# Fitting an antibody to a bacterial S4 domain protein

The site on this bacterial S4 domain protein poses a mixed chemical problem. Nonpolar side chains on its helices and strands lie among loops that carry amides and acids. A binder has to cover the greasy surface while leaving each polar group either a hydrogen-bond partner or access to water.

Target sequence: MTQMPTDDPTIQLDQFLKIMNLVATGGQAKMVIQGGFVEVNGETETRRKRKLRHGDLVSFEGTTLQVEFDE

Starting antibody Fv: VH: QVQLVQSGAEVKKPGASVKVSCKASGYTFDNAHLNWMRQAPGQGLEWMGWIDLEHRVVTYADKFQGRVTFTLDTSISTAYMELSRLRSDDTAVYYCARIDFESETKGLEKWGQGTLVTVSS VL: DVVMTQSPLSLPVTLGQPASISCRSSQSMGEGFIVNYLHWYLQKPGQSPQLLIYLISNRFWGVPDRFSGSGSGTDFTLKISRVEAEDVGVYYCMQLPGALNTFGQGTKLEIK

The predicted pose of the binder on its target:
Amino acid sequence: MTQMPTDDPTIQLDQFLKIMNLVATGGQAKMVIQGGFVEVNGETETRRKRKLRHGDLVSFEGTTLQVEFDE
Amino acid sequence: QVQLVQSGAEVKKPGASVKVSCKASGYTFDNAHLNWMRQAPGQGLEWMGWIDLEHRVVTYADKFQGRVTFTLDTSISTAYMELSRLRSDDTAVYYCARIDFESETKGLEKWGQGTLVTVSS
Amino acid sequence: DVVMTQSPLSLPVTLGQPASISCRSSQSMGEGFIVNYLHWYLQKPGQSPQLLIYLISNRFWGVPDRFSGSGSGTDFTLKISRVEAEDVGVYYCMQLPGALNTFGQGTKLEIK
Repeated sequence: MTQMPTDDPTIQLDQFLKIMNLVATGGQAKMVIQGGFVEVNGETETRRKRKLRHGDLVSFEGTTLQVEFDE
Repeated sequence: QVQLVQSGAEVKKPGASVKVSCKASGYTFDNAHLNWMRQAPGQGLEWMGWIDLEHRVVTYADKFQGRVTFTLDTSISTAYMELSRLRSDDTAVYYCARIDFESETKGLEKWGQGTLVTVSS
Repeated sequence: DVVMTQSPLSLPVTLGQPASISCRSSQSMGEGFIVNYLHWYLQKPGQSPQLLIYLISNRFWGVPDRFSGSGSGTDFTLKISRVEAEDVGVYYCMQLPGALNTFGQGTKLEIK
């Protein structure tokens, strides 16, 4: 049985796009996510507040980035 | 007004690790990335990666992936860069610098003074 | 791999004369929704680098108006209309964090 980690870091998809300079503003993040231009782990994601965890893959406009958190 | 003050010069042997600190004085880390760069003697600037100060998301340049680690101690407003398995060609001045996402510039406006790391046998 | 290429790498200039520094990216910038920031930095002798021009063409606070930046796509230029002694140093173009996180090789400007 795996434990449910309660302190694993996460970041919301719209914030991730912004801090990775894939979009300039939260409004742009909303447009591209809700418009279906963003994939998470190979599947289209339209929820702005989708929680991303360490190792998740985010794809947008030919770029794929892996989410990494510090140790 | 934020100032970035780095730890002092270090001399290391090949195979060792070095941990450089970058302390912010003034107001807090938020909505910002702390970037790490290095500059070998007589050479240009080389980007090593960054850590997002709020979410602790890291990005390492490919060249340094697997050898570099960025960490934070938010209780003392200090960021760290640790480079392992040092070689003589890791001799450089190492810089931290801040990008503020809410700033007009989106640029590296605030730089630390640099930390010389010398790797020699 | 994205490469920022500067030209020239060495730029001796007579005081009072103009100078021009080129920066080329191996990939086009500013297309689609992806934000690609292009900045210029100056590193004066013995100092940390300092922000000079941000977002292609905007002078940072305290930067004299003899400095100007321009460009689009893959080609960017920094110009100094009249070089002064205090302009000596190494100029770097850089694309900010994101898909294209790299510095150009630097252009050393010196007075001849």

Binder residues are marked heavy or light, and numbering runs sequentially along each chain rather than following an antibody scheme. Every structure here, like every gain, loss or unchanged result, is a computational estimate rather than a measurement. Each trial modifies the current lead, the best design so far, and is compared with it.

## Heavy CDR-H2 and light CDR-L1

Q: Does predicted binding survive heavy V57K intact?

A: No, it weakens sharply. Heavy V57 nestles against target I11, I19 and F69, and with lysine there the complex cannot be modelled confidently. A long, charged side chain probably suits this nonpolar cluster poorly. The starting design remains the current lead.

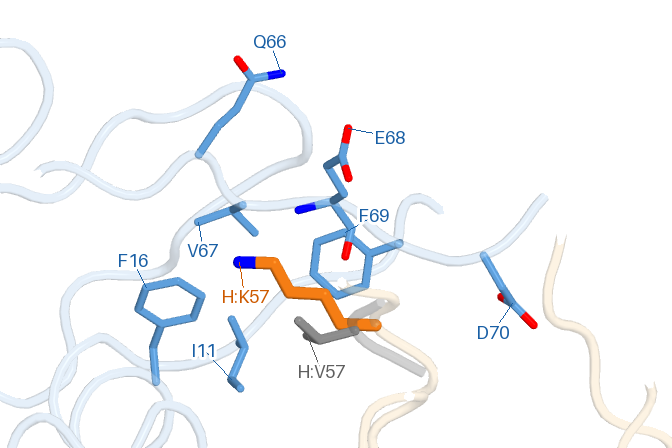
Heavy V57K is overlaid on the earlier pose near target I11, F16 and F69, with the old side chain gray, the new one orange and target residues blue. In every panel, a dashed line is a polar contact in that particular model; the text counts only contacts that most of the models share.

Q: In what direction, if any, would light G32E move predicted binding?

A: It stays about where it is. Light G32 only grazes target E61, and the glutamate finds no lasting partner. Light F33 loses contact with target M31, and light Y37 with target N21, apparently at little cost. The substitution is not kept.

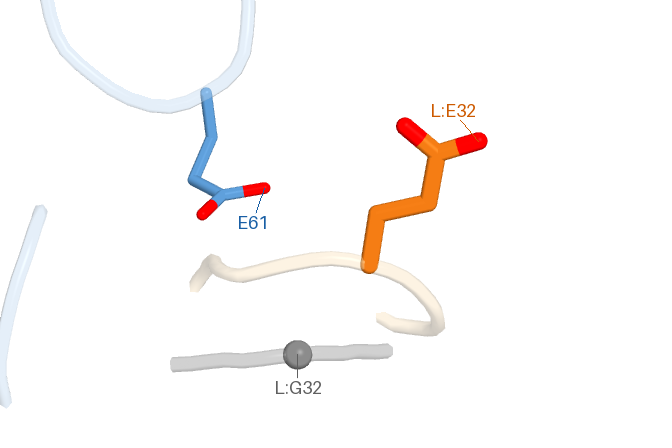
Light G32E is shown beside target E61.

Q: Does heavy I51E cost us anything in predicted binding?

A: Yes, a great deal. Heavy I51 rests against target D70, whereas the variant has no reliable placement. Repulsion between two neighboring acids is a plausible cause, and isoleucine stays.

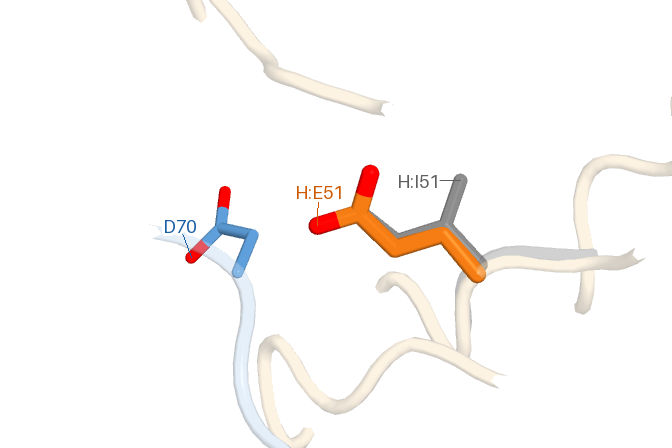
Heavy I51E is overlaid on the earlier pose beside target D70.

Q: Is binding expected to survive light Y37L intact?

A: Yes, essentially intact. Leucine lies against target N21 as tyrosine does, suggesting that this contact needs neither the ring nor its hydroxyl. The current lead is unchanged.

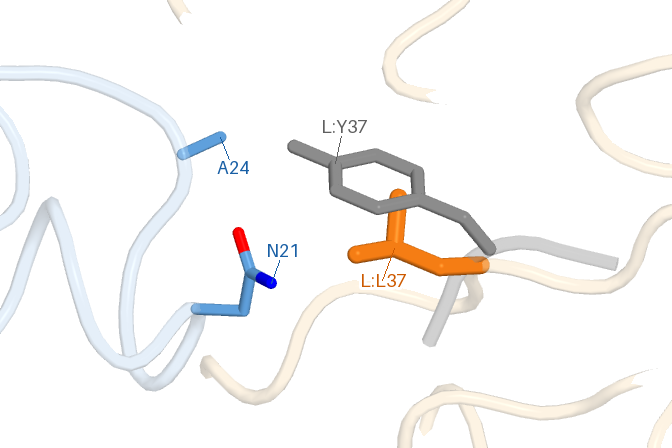
Light Y37L is shown with target N21 and A24.

Q: Which way, if at all, would heavy V58I move modelled binding?

A: Downward. Heavy V58 forms a backbone-to-backbone hydrogen bond with target E68 and fits against target E68, F69 and D70. Isoleucine preserves the bond but loses the packing against target E68. Even one extra carbon may disturb this fit, so valine is retained.

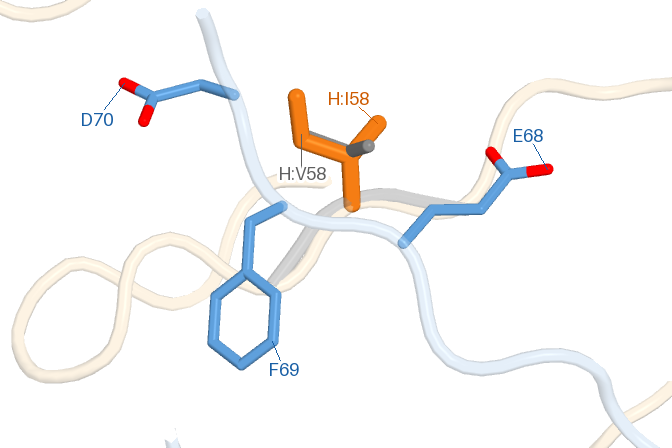
Heavy V58I is shown with target E68, F69 and D70.

Q: Does light Y37P cost any predicted binding?

A: No, binding holds about level. Proline only brushes target N21, where tyrosine makes fuller contact. Together with the leucine result, this suggests that the contact contributes little. The current lead keeps its tyrosine.

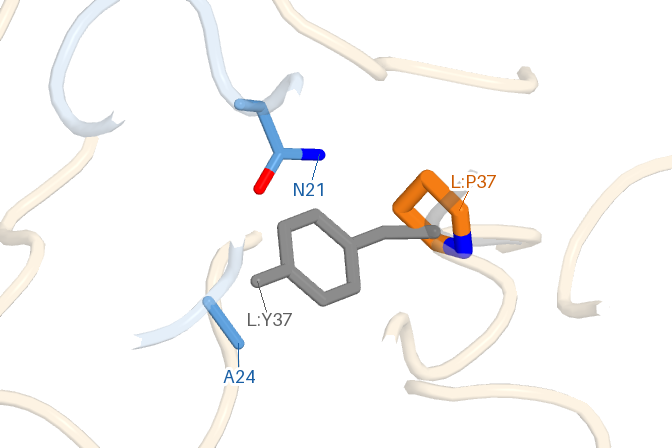
Light Y37P is shown with target N21 and A24.

## Heavy CDR-H1 alongside CDR-H2 and CDR-L1

Q: Does predicted binding survive heavy H33Y with light F33I?

A: No, it falls steeply. In the current lead, heavy H33 touches target I19, and light F33 covers target M31, V32 and F60. The variant yields no trustworthy arrangement and is dropped. Crowding by tyrosine or loss of the phenylalanine ring could be responsible, but this trial cannot separate them.

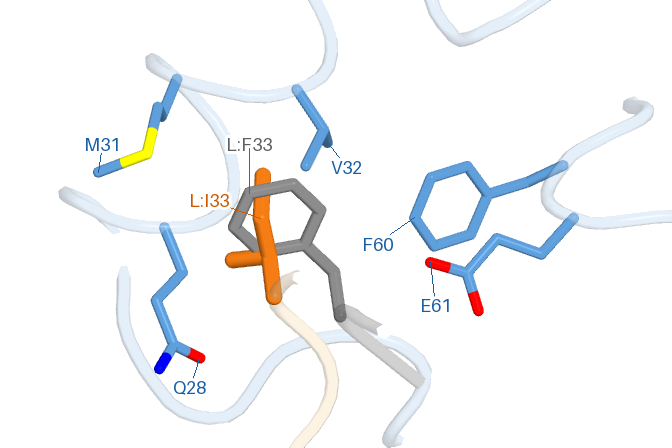
Light F33I is shown near target M31, V32 and F60.

Q: In what direction, if any, would heavy H55D with heavy V58L move computed binding?

A: Far downward. Heavy H55 normally meets target I11, while heavy V58 lies along target E68 to D70. With both replaced, the binding geometry becomes uncertain. A charge beside nonpolar surface, extra bulk at the backbone pairing, or both may be at fault. Neither substitution is kept.

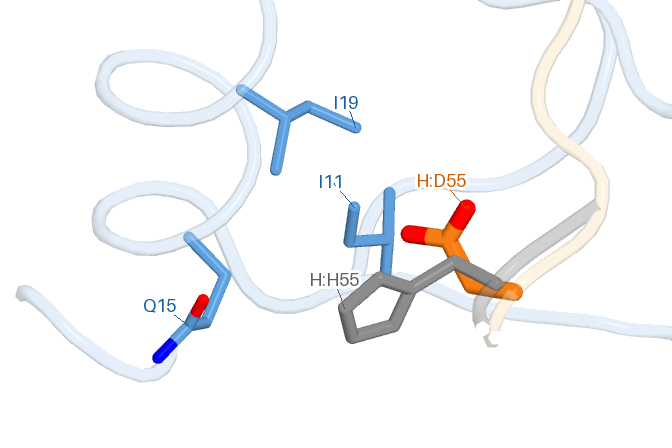
Heavy H55D is overlaid on the earlier pose near target I11, Q15 and I19.

Q: Does heavy D52H cost us anything in predicted binding?

A: No, it brings a large gain. Both aspartate and histidine sit against target I19, so the contacts alone do not explain it. A mostly neutral ring may be easier to bury against isoleucine than a carboxylate, which holds water tightly. This variant becomes the current lead.

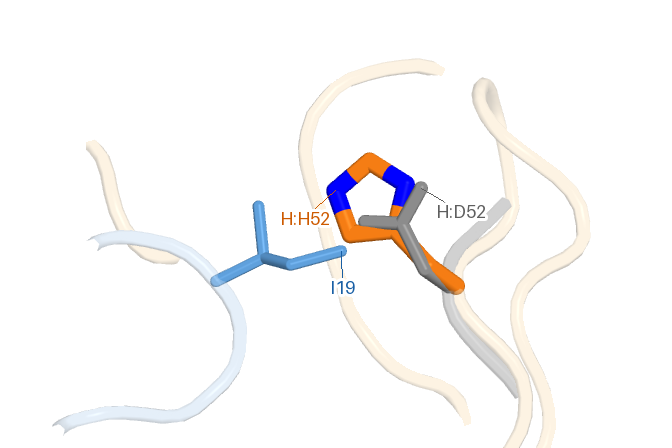
Heavy D52H is shown beside target I19.

Q: Does modelled binding come through heavy H55Y with heavy R56Y intact?

A: No, it weakens. Heavy Y55 keeps the histidine's contact with target I11 and also reaches target Q15 and I19. Heavy Y56 retains the backbone hydrogen bond to target D70 but gives up arginine's salt bridge and packing there. That loss may outweigh the added contacts, although neither substitution is tested alone. Both are set aside.

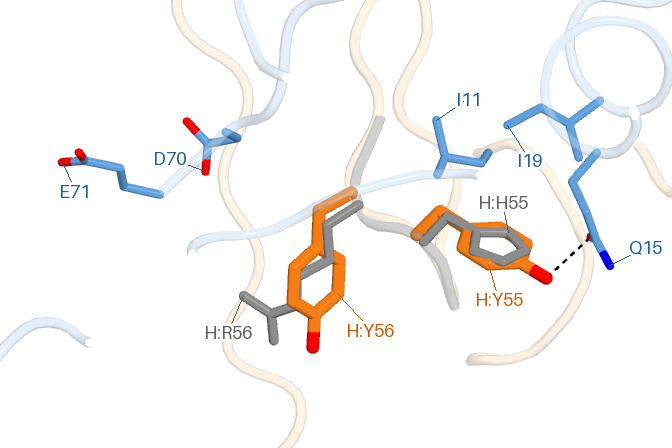
Heavy H55Y and R56Y are shown with target I11, Q15, I19 and D70.

Q: Where, if anywhere, would light F33I with light L96I take predicted binding?

A: It stays roughly put. In the current lead, light F33 contacts target V32, F60 and E61, with a backbone hydrogen bond to the last. Isoleucine instead meets target V23, Q28 and V32, perhaps a fair exchange. Light position 96 skims target N21 with either side chain. The pair is not adopted, but its tolerance hints that heavy H33Y drove the earlier loss.

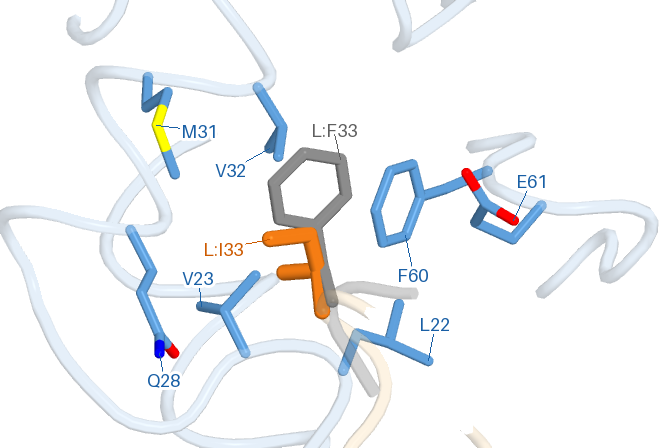
Light F33I is shown among target V23, Q28, V32, F60 and E61.

Q: Does heavy H33I carry a cost in predicted binding?

A: Yes, binding drops. Heavy H33 now both leans on target I19 and hydrogen-bonds to its backbone, whereas isoleucine makes no persistent contact. Heavy W50 gains contact with target I19, and light V35 a backbone hydrogen bond to target N21, but these apparently do not compensate. Histidine stays.

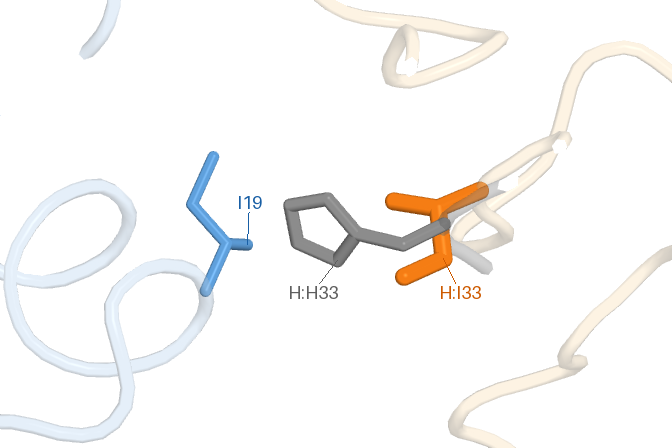
Heavy H33I is shown beside target I19.

## The CDR-H2 backbone and the target's tail

Q: Is binding predicted to survive heavy V58K intact?

A: No, it weakens greatly. Lysine preserves valine's backbone bond and packing partners, while heavy V57 gains contact with target F16 and heavy Q65 hydrogen-bonds to target E68. These contacts do not account for the loss. Nearby acids evidently do not guarantee that a positive charge helps, and the current lead stands.

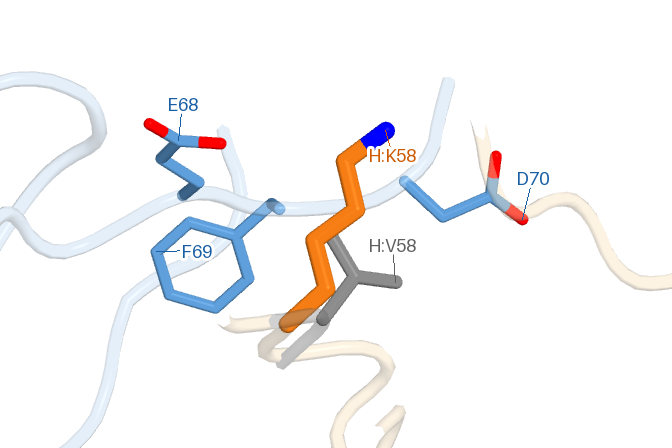
Heavy V58K is shown with target E68, F69 and D70.

Q: In what direction, if any, would heavy V57H move predicted binding?

A: Steeply downward. Valine's fit against target I11, I19 and F69 gives way to a complex with no dependable geometry. Like lysine, histidine is larger and more polar, which probably conflicts with this cluster. Valine remains.

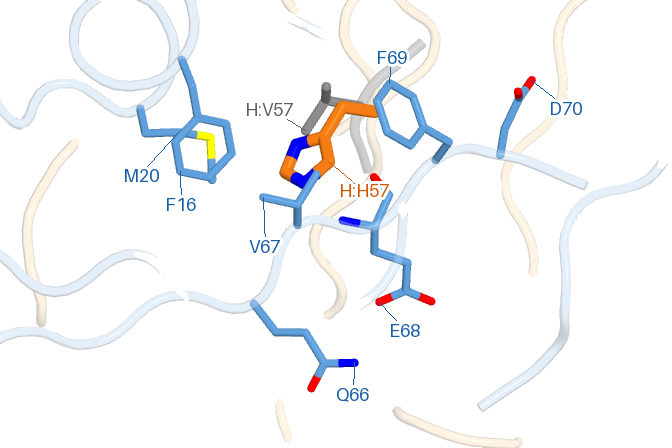
Heavy V57H is overlaid on the earlier pose near target F16, M20 and F69.

Q: Does heavy V57L with heavy V58L cost any computed binding?

A: Yes, binding declines. Heavy L57 still touches target I11 and F69 but trades target I19 for F16, while heavy L58 keeps valine's contacts. Shape may matter as well as greasiness, since valine's branching near the backbone favors an extended chain. The loss cannot be assigned to either leucine, and neither is kept.

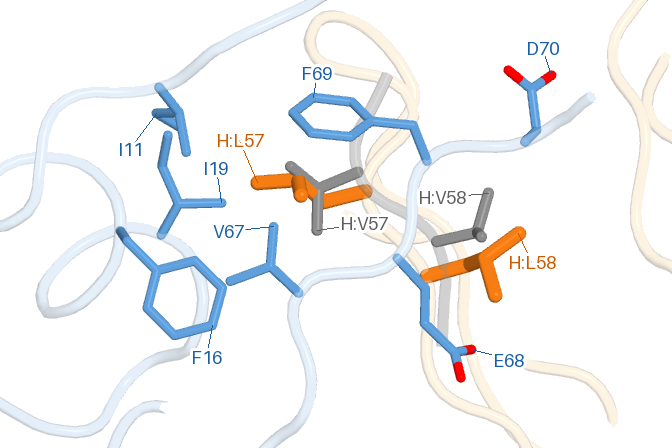
Heavy V57L and V58L are shown with target I11, F16, I19 and E68 to D70.

Q: Does predicted binding withstand heavy R56G with heavy V58L?

A: No, it suffers badly. Both backbone hydrogen bonds persist, but glycine loses the salt bridge and packing with target D70, and leucine loses contact with target F69. Heavy V57 picks up target F16. The missing charge and a floppier backbone could both contribute, though the leucine clouds the attribution. The current lead is unchanged.

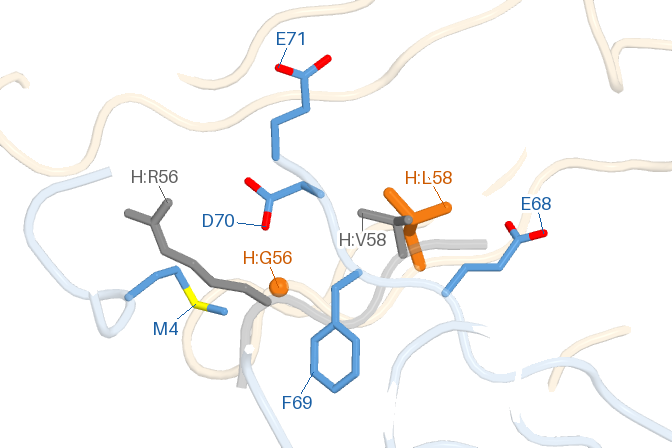
Heavy R56G and V58L are shown with target E68, F69 and D70.

## Heavy CDR-H3 and light CDR-L3

Q: Which way, if at all, would heavy F101L with light A99P move modelled binding?

A: Upward. Heavy F101 touches target N21 in the current lead, whereas leucine meets target I19. Light P99 keeps alanine's contact with target L65 and, having no backbone NH, replaces a backbone hydrogen bond to target M20 with packing against it.

Elsewhere, heavy L72 gains a backbone hydrogen bond to target D70, light F33 reaches target Q28, and light I34 reaches target L22. A better nonpolar fit may explain the gain, but neither substitution can be credited alone. Both enter the current lead.

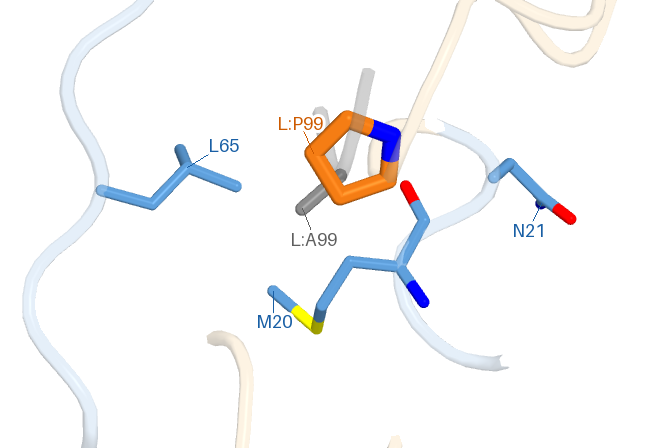
Light A99P is shown with target M20, N21 and L65.

Q: Does light L96T cost us anything in predicted binding?

A: No, it gains. Neither leucine nor threonine is in consistent touch with the target, so direct contacts offer no explanation. An indirect effect on loop shape is possible. The substitution is carried forward.

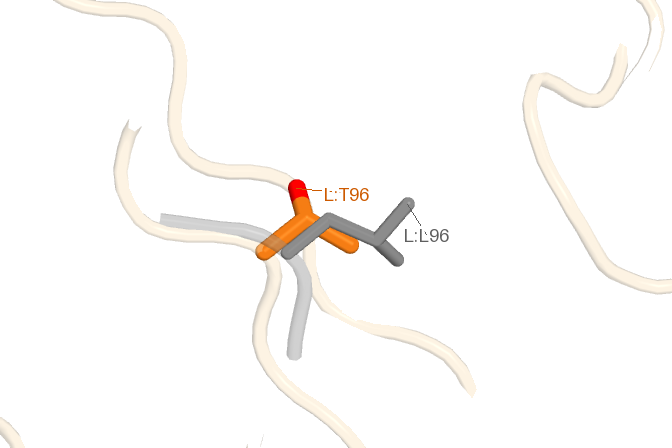
Light L96T is shown with no target residue close enough to draw.

## The whole interface

The best design overall combines heavy D52H and F101L with light L96T and A99P. It is predicted to bind far better than the starting design, and its interface is modelled with confidence.

Final sequence: VH: QVQLVQSGAEVKKPGASVKVSCKASGYTFDNAHLNWMRQAPGQGLEWMGWIHLEHRVVTYADKFQGRVTFTLDTSISTAYMELSRLRSDDTAVYYCARIDLESETKGLEKWGQGTLVTVSS VL: DVVMTQSPLSLPVTLGQPASISCRSSQSMGEGFIVNYLHWYLQKPGQSPQLLIYLISNRFWGVPDRFSGSGSGTDFTLKISRVEAEDVGVYYCMQTPGPLNTFGQGTKLEIK

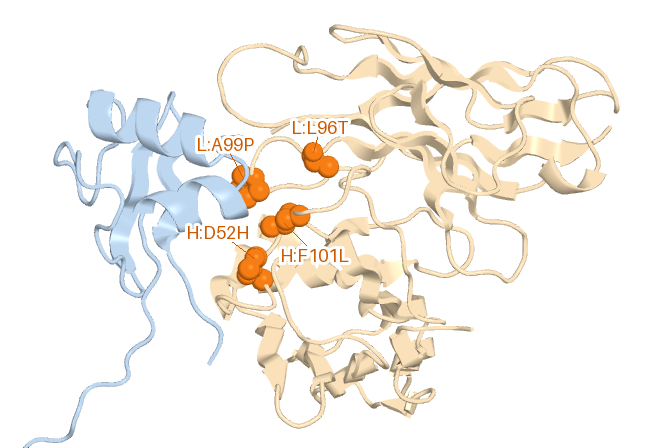
The whole final complex shows the target in pale blue and the binder in pale orange, with side chains that differ from the start as orange spheres.

The predictions favor a CDR-H2 that pairs its backbone with target E68 and D70. They prefer arginine at heavy 56, which forms a salt bridge to target D70, compact valines at heavy 57 and 58, and nonpolar isoleucine at heavy 51.

Around target I19, they favor histidine at heavy 33, where it hydrogen-bonds to the target backbone, and histidine over aspartate at heavy 52. Heavy L101 and light P99, supported only as a pair, join heavy W50 in covering target I19 and M20. Light F33 covers the patch around target V32, where isoleucine may also serve. Light 32 and 37 tolerate the replacements tried, and threonine is preferred at light 96 without an evident contact.

The models argue against an acid at heavy 51 or 52, larger polar side chains at heavy 57, added bulk at heavy 58, and isoleucine at heavy 33. Less directly, they also discourage giving up the salt bridge at heavy 56.